Single edits to a minibinder against a DUF2958 protein

The target, an alphaproteobacterial DUF2958 domain-containing protein: MQLVTAEILERLKLNNATKEGDHAPVVKFFTPWANATWLIVDIDKDDEDMMFGLCDLGLGEPELGYVLLSDLEDIRGPDDQHIERDLHFRGEHPISVYAHEARRARRVVAGD

The starting minibinder, 85 residues long: MDERELEKELYRDIYSYLKTVFPILFERGGAKIVEDFIEEYLEEVKDAIKKAKSEDELREAIEILRDKIIHRLFAYSLKNGLIPQ

Backbone model:
């Protein structure tokens, strides 16, 4: 499955243009075989591999940070599973709200 | 600060950070795995120090590099069955 479509890329670049804003995440990625979740807010205007968002690796330490799209595309689980995009996800809050709740819960809380 | 002392400080900082985020890798023989990734990280940080034109630029570069090593360690760990599901 394509993690970042052309439409998603456009939205991520628009958020990057106002980097100081508290944007809602555009897309959610997750590991179907584990408990990792990423809520991506923006992508660098000059490097379409450099994403920024709320990163929860399933280790109890969700944090805002950078992640490379190519790194996520290369991750494999058992039986050659891939990271997936949550097709039901809608970013209903600014990323700061998700980050605050995740820090309290020690995991991303964004649908399933 | 001389280069050798700076490198020791950078090593201690990233080692402590990784141990906080990835404690499971430090429980069993994982120190060797982490060392290879730390060596690459240190080389990238030294390059960032040479290229950065301000303290803010350096700080941002280091944040990016810290996030990269975390995700690379995570990917390696998942691929090699080092993280329980």
């Amino acid at each position: 499955m394509q993690l970042v479509t052309a439409e998603i890329l456009e939205r991520l670049k628009l958020n990057n243009a106002t980097k100081e804003g508290d944007h809602a995440p555009v897309v959610k990625f997750f590991t179907p075989w584990a408990n990792a979740t990423w809520l991506i807010v923006d992508i660098d205007k000059d490097d379409e591999d450099m994403m920024f968002g709320l990163c929860d690796l399933g280790l109890g330490e969700p944090e805002l940070g950078y992640v490379l799209l190519s790194d996520l595309e290369d991750i494999r689980g058992p039986d050659d599973q891939h990271i997936e995009r949550d097709l039901h996800f809608r970013g209903e809050h600014p990323i700061s709200v998700y980050a605050h709740e995740a820090r309290r819960a020690r995991r991303v809380v964004a649908g399933d | 600060m001389d280069e050798r002392e700076l490198e020791k400080e950078l090593y201690r900082d990233i080692y402590s950070y990784l141990k906080t985020v990835f404690p499971i890798l430090f429980e069993r023989g994982g120190a060797k795995i982490v060392e290879d990734f730390i060596e690459e990280y240190l080389e990238e940080v030294k390059d960032a120090i040479k290229k950065a034109k301000s303290e803010d630029e350096l700080r941002e570069a280091i944040e990016i590099l810290r996030d990269k090593i975390i995700h690379r360690l995570f990917a390696y760990s998942l691929k090699n069955g080092l993280i329980p599901q």

The site on the target combined strand residues, including Trp38, Met50 and Tyr66, with helical Asp71 and loop residues such as Trp33, Leu59 and Ile75. The binder faced it mainly with its fourth helix. All structures and effects described here came from modelling, and none was checked by experiment.

The first variant was Glu60Arg, in the binder's fourth helix, where the glutamate only grazed target Tyr66. Predicted affinity rose, and this became the working design. The arginine also only grazed Tyr66, so contacts did not explain the gain, although a positive charge may suit this acidic target better.

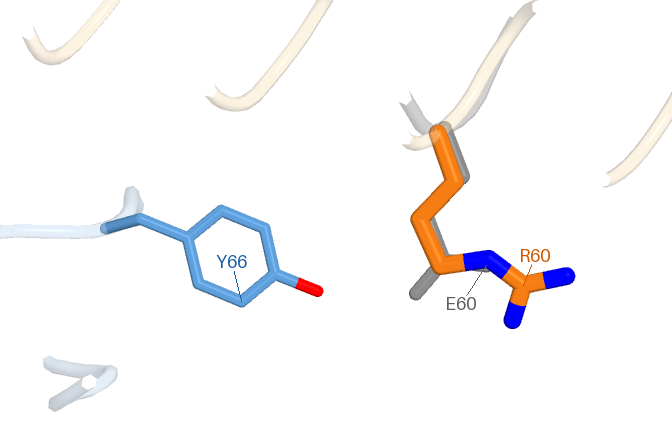
Glu60Arg beside target Tyr66, with the old side chain in gray, the new one in orange and target residues in blue. Only one of the repeated predictions is pictured each time, with dashes for its possible hydrogen bonds; a bond that most other predictions lack is treated as absent in the text.

Lys68His replaced a lysine on the same helix that lay at the edge of target Asp71. The edit was predicted to be harmful. Histidine packed against target Leu68 and hydrogen-bonded to Asp71, but binder Arg72 lost its salt bridge to that aspartate. Giving up a positive charge near an acid may have outweighed the new contacts.

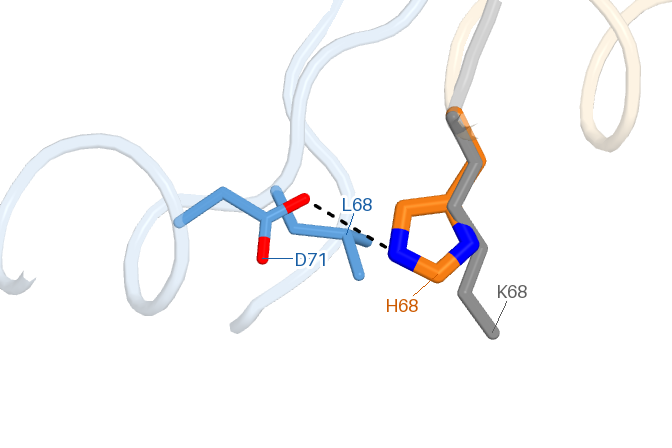
Lys68His with target Leu68 and Asp71.

Asp67Glu lengthened a fourth-helix side chain that rested on target Gly65 and Tyr66 and hydrogen-bonded to the Tyr66 backbone. Predicted affinity fell. Glutamate kept the Tyr66 packing but lost the hydrogen bond and sat near the like charge of target Glu63. New contacts from binder Tyr17 to target Glu61 and Glu63 did not compensate. The shorter acid probably had the right reach for the backbone.

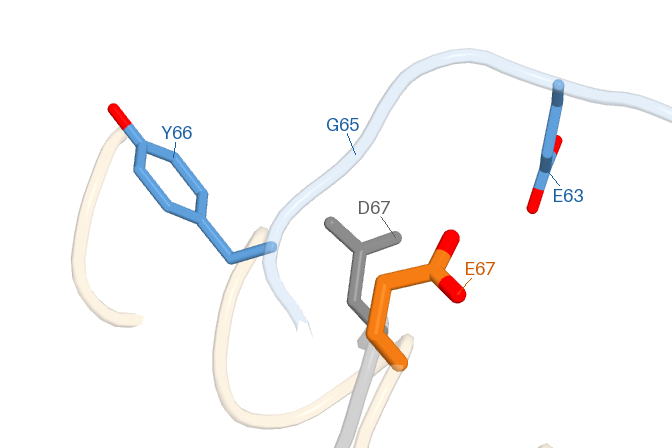
Asp67Glu with target Glu63, Gly65 and Tyr66.

Ile64Val shortened a fourth-helix residue lying against target Met50 and Tyr66. It was predicted to be neutral and was not kept. Valine held both contacts, suggesting that the extra carbon of isoleucine contributed little.

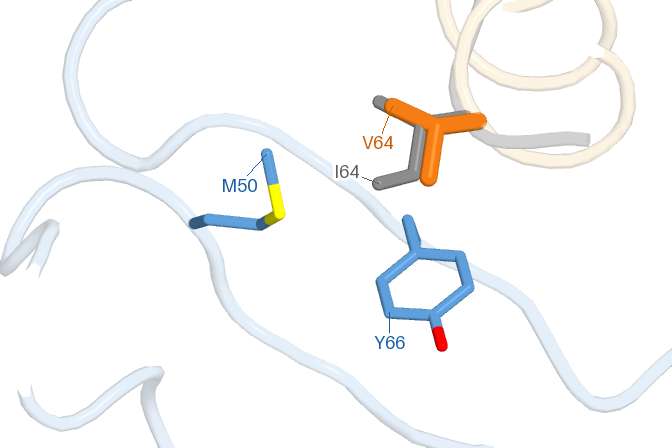
Ile64Val with target Met50 and Tyr66.

At the binder's C terminus, Gln85Asn changed a residue that brushed target Asn35. Predicted affinity stayed about level, and glutamine was retained. Asparagine found no lasting partner, which probably mattered little at so peripheral a position.

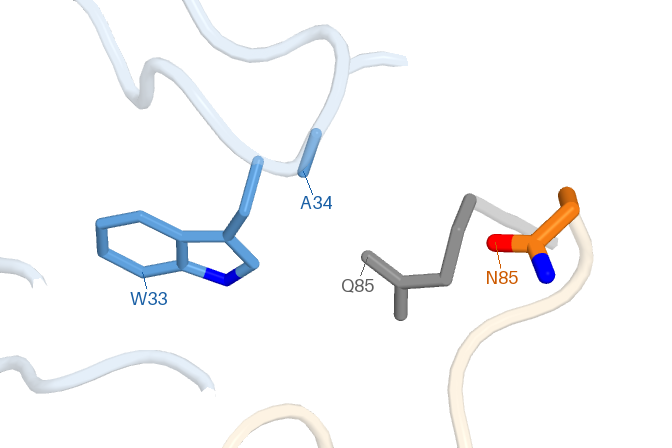
Gln85Asn near target Trp33 and Ala34.

Arg72Lys altered the fourth-helix residue that formed a salt bridge with target Asp71. The swap was predicted to be harmless, though no improvement, so arginine stayed. Lysine made no persistent contact. That bridge thus seemed dispensable when the charge remained, and its loss alone was unlikely to explain the Lys68His result.

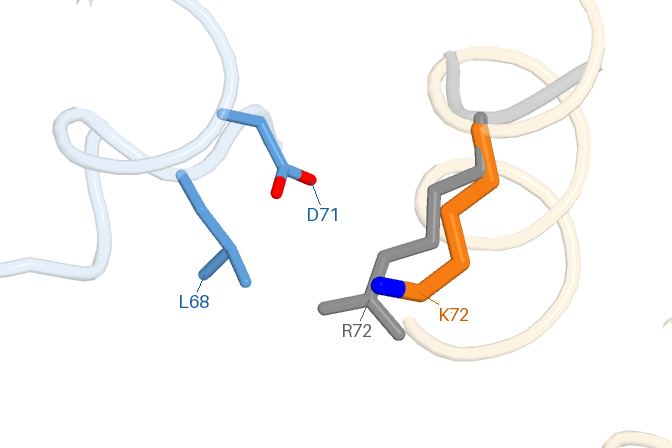
Arg72Lys with target Leu68 and Asp71.

Phe74Leu removed a fourth-helix ring that sat against target Ala36, Trp38 and Leu57. This was predicted to be deleterious. Leucine still reached Trp38 and Leu57 but not Ala36, while binder His71 picked up a contact with Leu57. The smaller side chain probably filled this hydrophobic patch less completely.

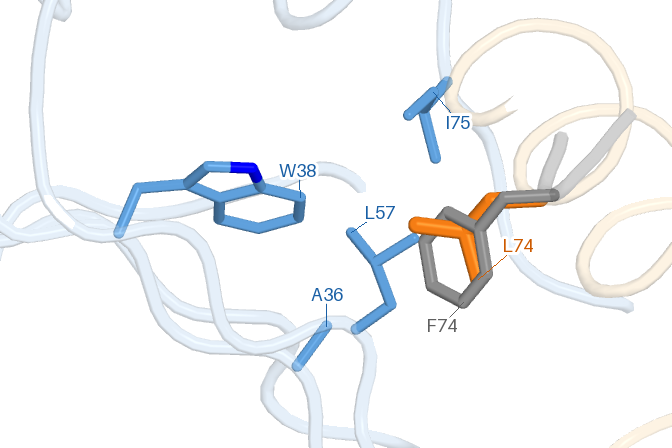
Phe74Leu with target Ala36, Trp38, Leu57 and Ile75.

In the binder's first helix, Tyr17Pro replaced a tyrosine that made only glancing contact with target Glu63. Predicted affinity hardly moved, and the edit was set aside. Proline had no regular contact with the target. The tyrosine apparently added little to the interface, though proline remains a risk to any helix.

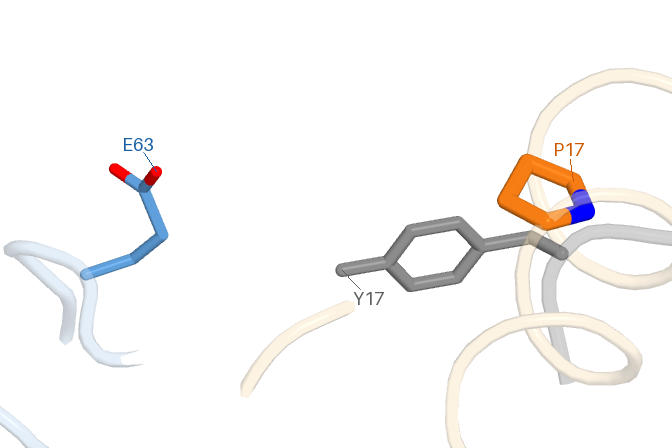
Tyr17Pro near target Glu63.

His71Ile changed a fourth-helix residue that hydrogen-bonded to target Trp38 and packed against Trp38, Cys55 and Val67. Predicted affinity fell sharply. The variant could not be placed reliably on the target, so its contacts were uncertain. Isoleucine has neither a flat ring nor a hydrogen-bonding group, and the site may have needed both.

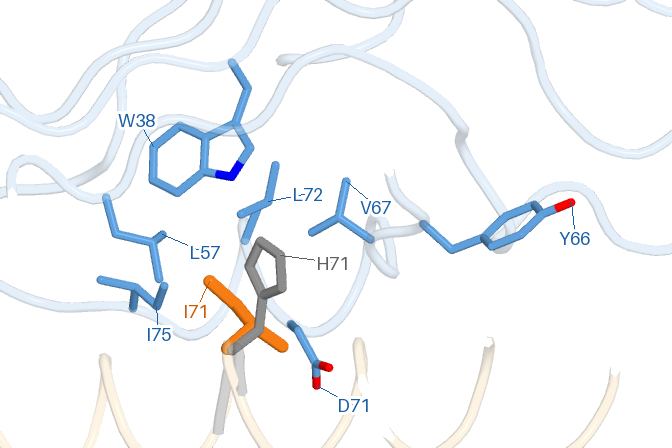
His71Ile with surrounding target residues, including Trp38, Leu57 and Val67.

Ile64Trp put a large ring where isoleucine met target Met50 and Tyr66. The edit was predicted to be strongly deleterious, and no trustworthy binding arrangement emerged. Since valine had been tolerated, the likeliest reading was that tryptophan was too bulky for the space.

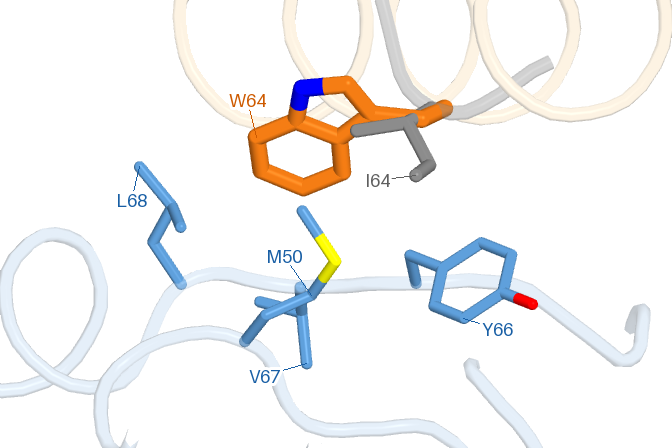
Ile64Trp with target Met50, Tyr66, Val67 and Leu68.

Near the end of the fourth helix, Leu78Ser replaced a leucine in loose contact with target Trp33, Ala34 and Ile75. Predicted affinity rose substantially, and the working design now carried Glu60Arg + Leu78Ser. Serine hydrogen-bonded to Trp33 and to the backbone of target Arg76. Binder Lys79 gained a backbone-to-backbone hydrogen bond with Arg76, and binder Phe74 reached target Thr31, although binder Ile83 left target Leu59. A small hydroxyl side chain probably let the helix settle closer to these loops and pair with polar groups that leucine could not use.

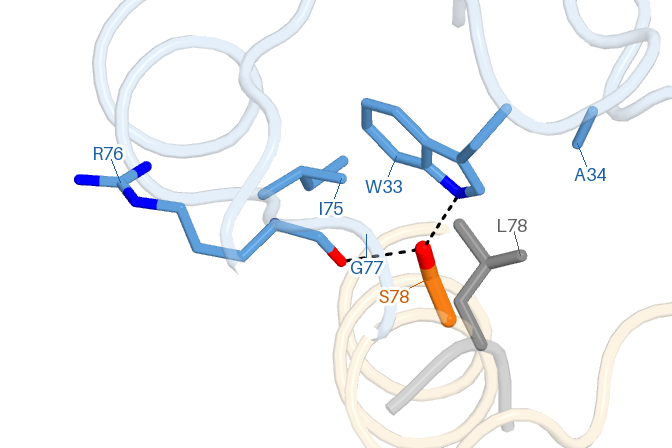
Leu78Ser with target Trp33, Ala34, Ile75, Arg76 and Gly77.

Phe74Asn changed the binder ring that now lay against target Thr31, Ala36, Trp38, Leu57 and Ile75. It was predicted to be very harmful. Modelling gave no dependable complex, presumably because a small polar amide could not cover that largely nonpolar surface.

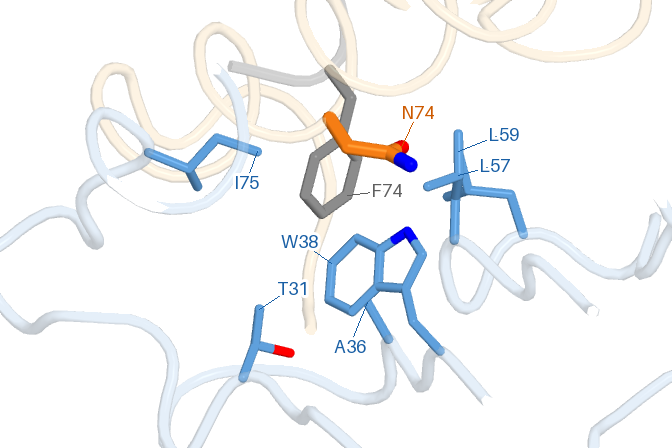
Phe74Asn, overlaid on the earlier design's pose, with target Thr31, Ala36, Trp38, Leu57, Leu59 and Ile75.

Phe74Leu was then tried with Ser78 present, replacing the same broadly packed ring. This time predicted affinity dropped steeply, and the binder's position became uncertain. Hydrophobicity alone seemed insufficient, and the closer fit proposed for Ser78 may have made the ring's shape more important.

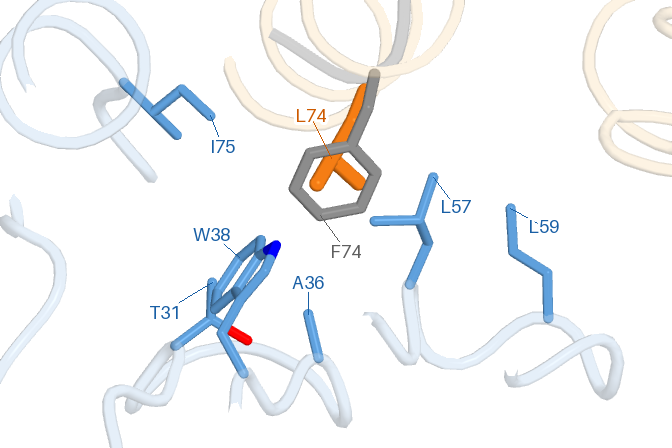
Phe74Leu in the Ser78 design, with target Thr31, Ala36, Trp38, Leu57, Leu59 and Ile75.

Ile64Leu exchanged the isoleucine on target Met50 and Tyr66 for its isomer. Predicted affinity declined. Leucine touched the same residues, leaving no obvious explanation in the contacts. Taken with valine and tryptophan, the result suggested a preference for a compact side chain branched at the beta carbon.

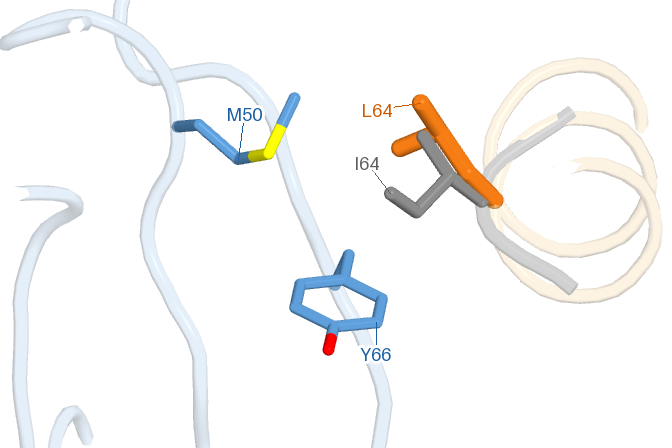
Ile64Leu with target Met50 and Tyr66.

In the loop after the binder's fourth helix, Gly81Met added a side chain where glycine skimmed target Pro78. The change was predicted to be deleterious. Methionine made no firmer contact, and the backbone hydrogen bond from binder Lys79 to target Arg76 disappeared. Glycine may have allowed a turn that held the helix end in place.

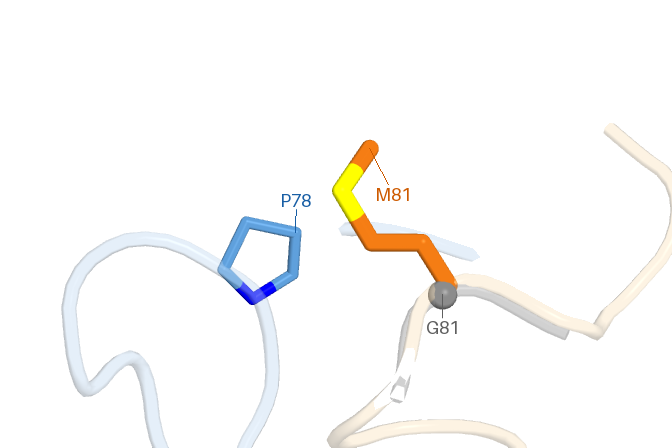
Gly81Met near target Pro78.

Ser77Val changed a fourth-helix residue with no consistent target contact. Predicted affinity went down. Valine did not engage the target either, but neighboring Ser78 lost its hydrogen bond to the target's Arg76 backbone while gaining packing against Trp33. The effect was probably indirect, with the branched side chain shifting the helix end.

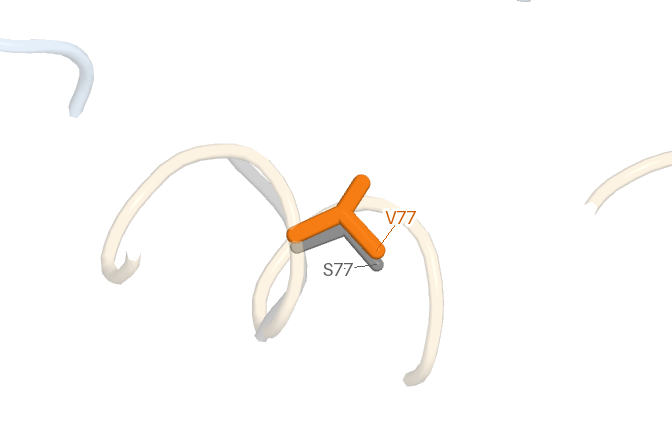
Ser77Val, with no target residue near enough to be drawn.

Phe22Leu replaced a ring in the loop after the binder's first helix that leaned on target Leu59. A large fall in predicted affinity followed. Leucine still touched Leu59, but binder Phe74 lost contact with target Trp38, and binder Lys79 lost its backbone bond to target Arg76. These indirect losses suggested that Phe22 also helped position the fourth helix.

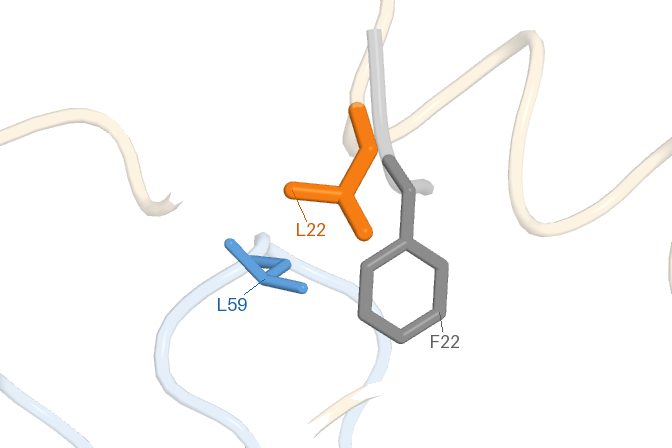
Phe22Leu against target Leu59.

Ile70Met altered a fourth-helix residue that only just reached target Leu57. It was predicted to be harmful. Methionine packed properly against Leu57, yet binder Phe74 came away from target Trp38. The longer side chain may have gained its contact at the expense of a more valuable one.

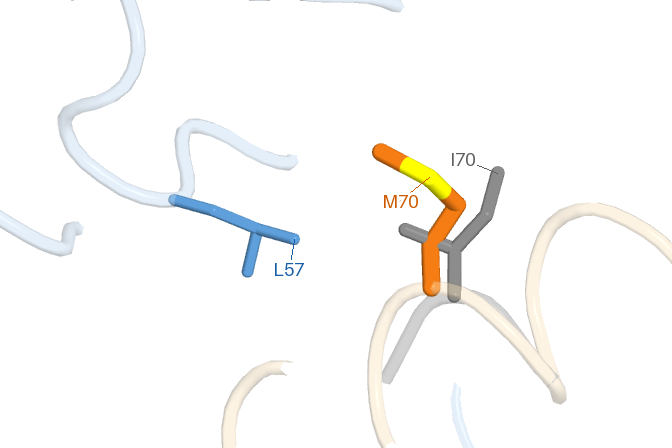
Ile70Met beside target Leu57.

Phe74His put a smaller, polar ring in place of the phenylalanine on target Thr31, Ala36, Trp38, Leu57 and Ile75. Predicted affinity fell heavily, and no convincing bound arrangement was found. Alongside leucine and asparagine, this implied that the position needed size, a flat ring and nonpolar character together.

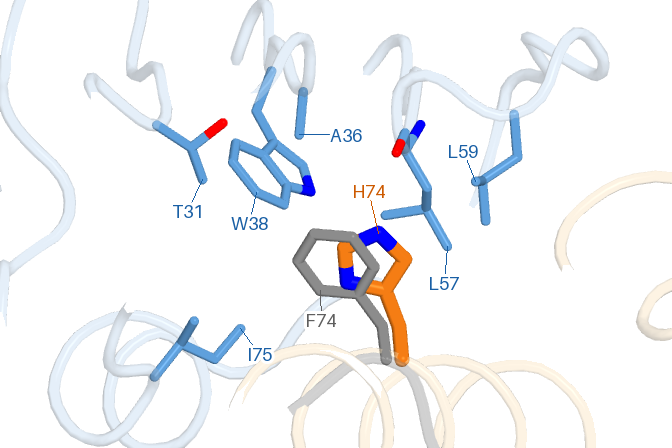
Phe74His, overlaid on the earlier design's pose, with target Thr31, Ala36, Trp38, Leu57, Leu59 and Ile75.

The best design overall was Glu60Arg + Leu78Ser, with a confidently modelled interface and predicted affinity far above that of the start. In this complex, binder Arg60 hydrogen-bonded to target Tyr66, and binder Arg66 formed a salt bridge with target Glu63.

Its sequence: MDERELEKELYRDIYSYLKTVFPILFERGGAKIVEDFIEEYLEEVKDAIKKAKSEDELRRAIEILRDKIIHRLFAYSSKNGLIPQ

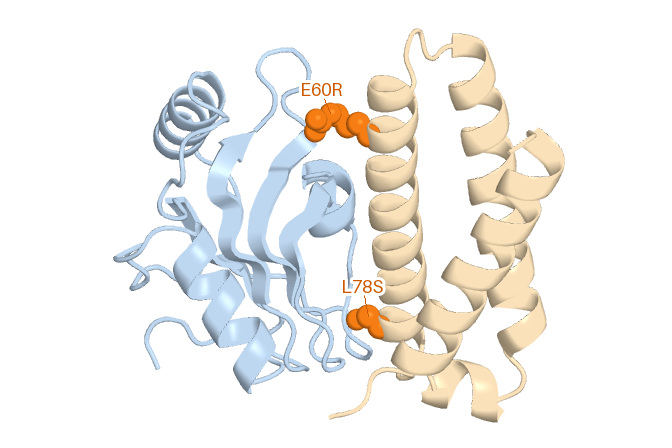
The final complex, with the target in pale blue, the binder in pale orange and side chains that differ from the start as orange spheres.

Against this target, the predictions favored a helix anchored by binder Phe74, a large nonpolar ring on the patch around target Trp38 and Leu57, and by His71, which both packed on and hydrogen-bonded to Trp38. At one end they favored the small hydroxyl of Ser78 for target Trp33 and the Arg76 backbone. Toward the other they favored the short acid Asp67 for the Tyr66 backbone, isoleucine or valine at 64 for Met50 and Tyr66, and arginine over glutamate at 60. Binder Phe22 on target Leu59, along with Lys68, Ile70, Ser77 and Gly81, was best left alone, whereas positions 17, 72 and 85 tolerated the edits tried. The changes to avoid were smaller or polar residues at 74, loss of the ring at 22 or 71, leucine or a bulky ring at 64, a longer acid at 67, and neighboring edits that pulled Phe74 off Trp38 or broke the hydrogen bonds to the target's Arg76 backbone.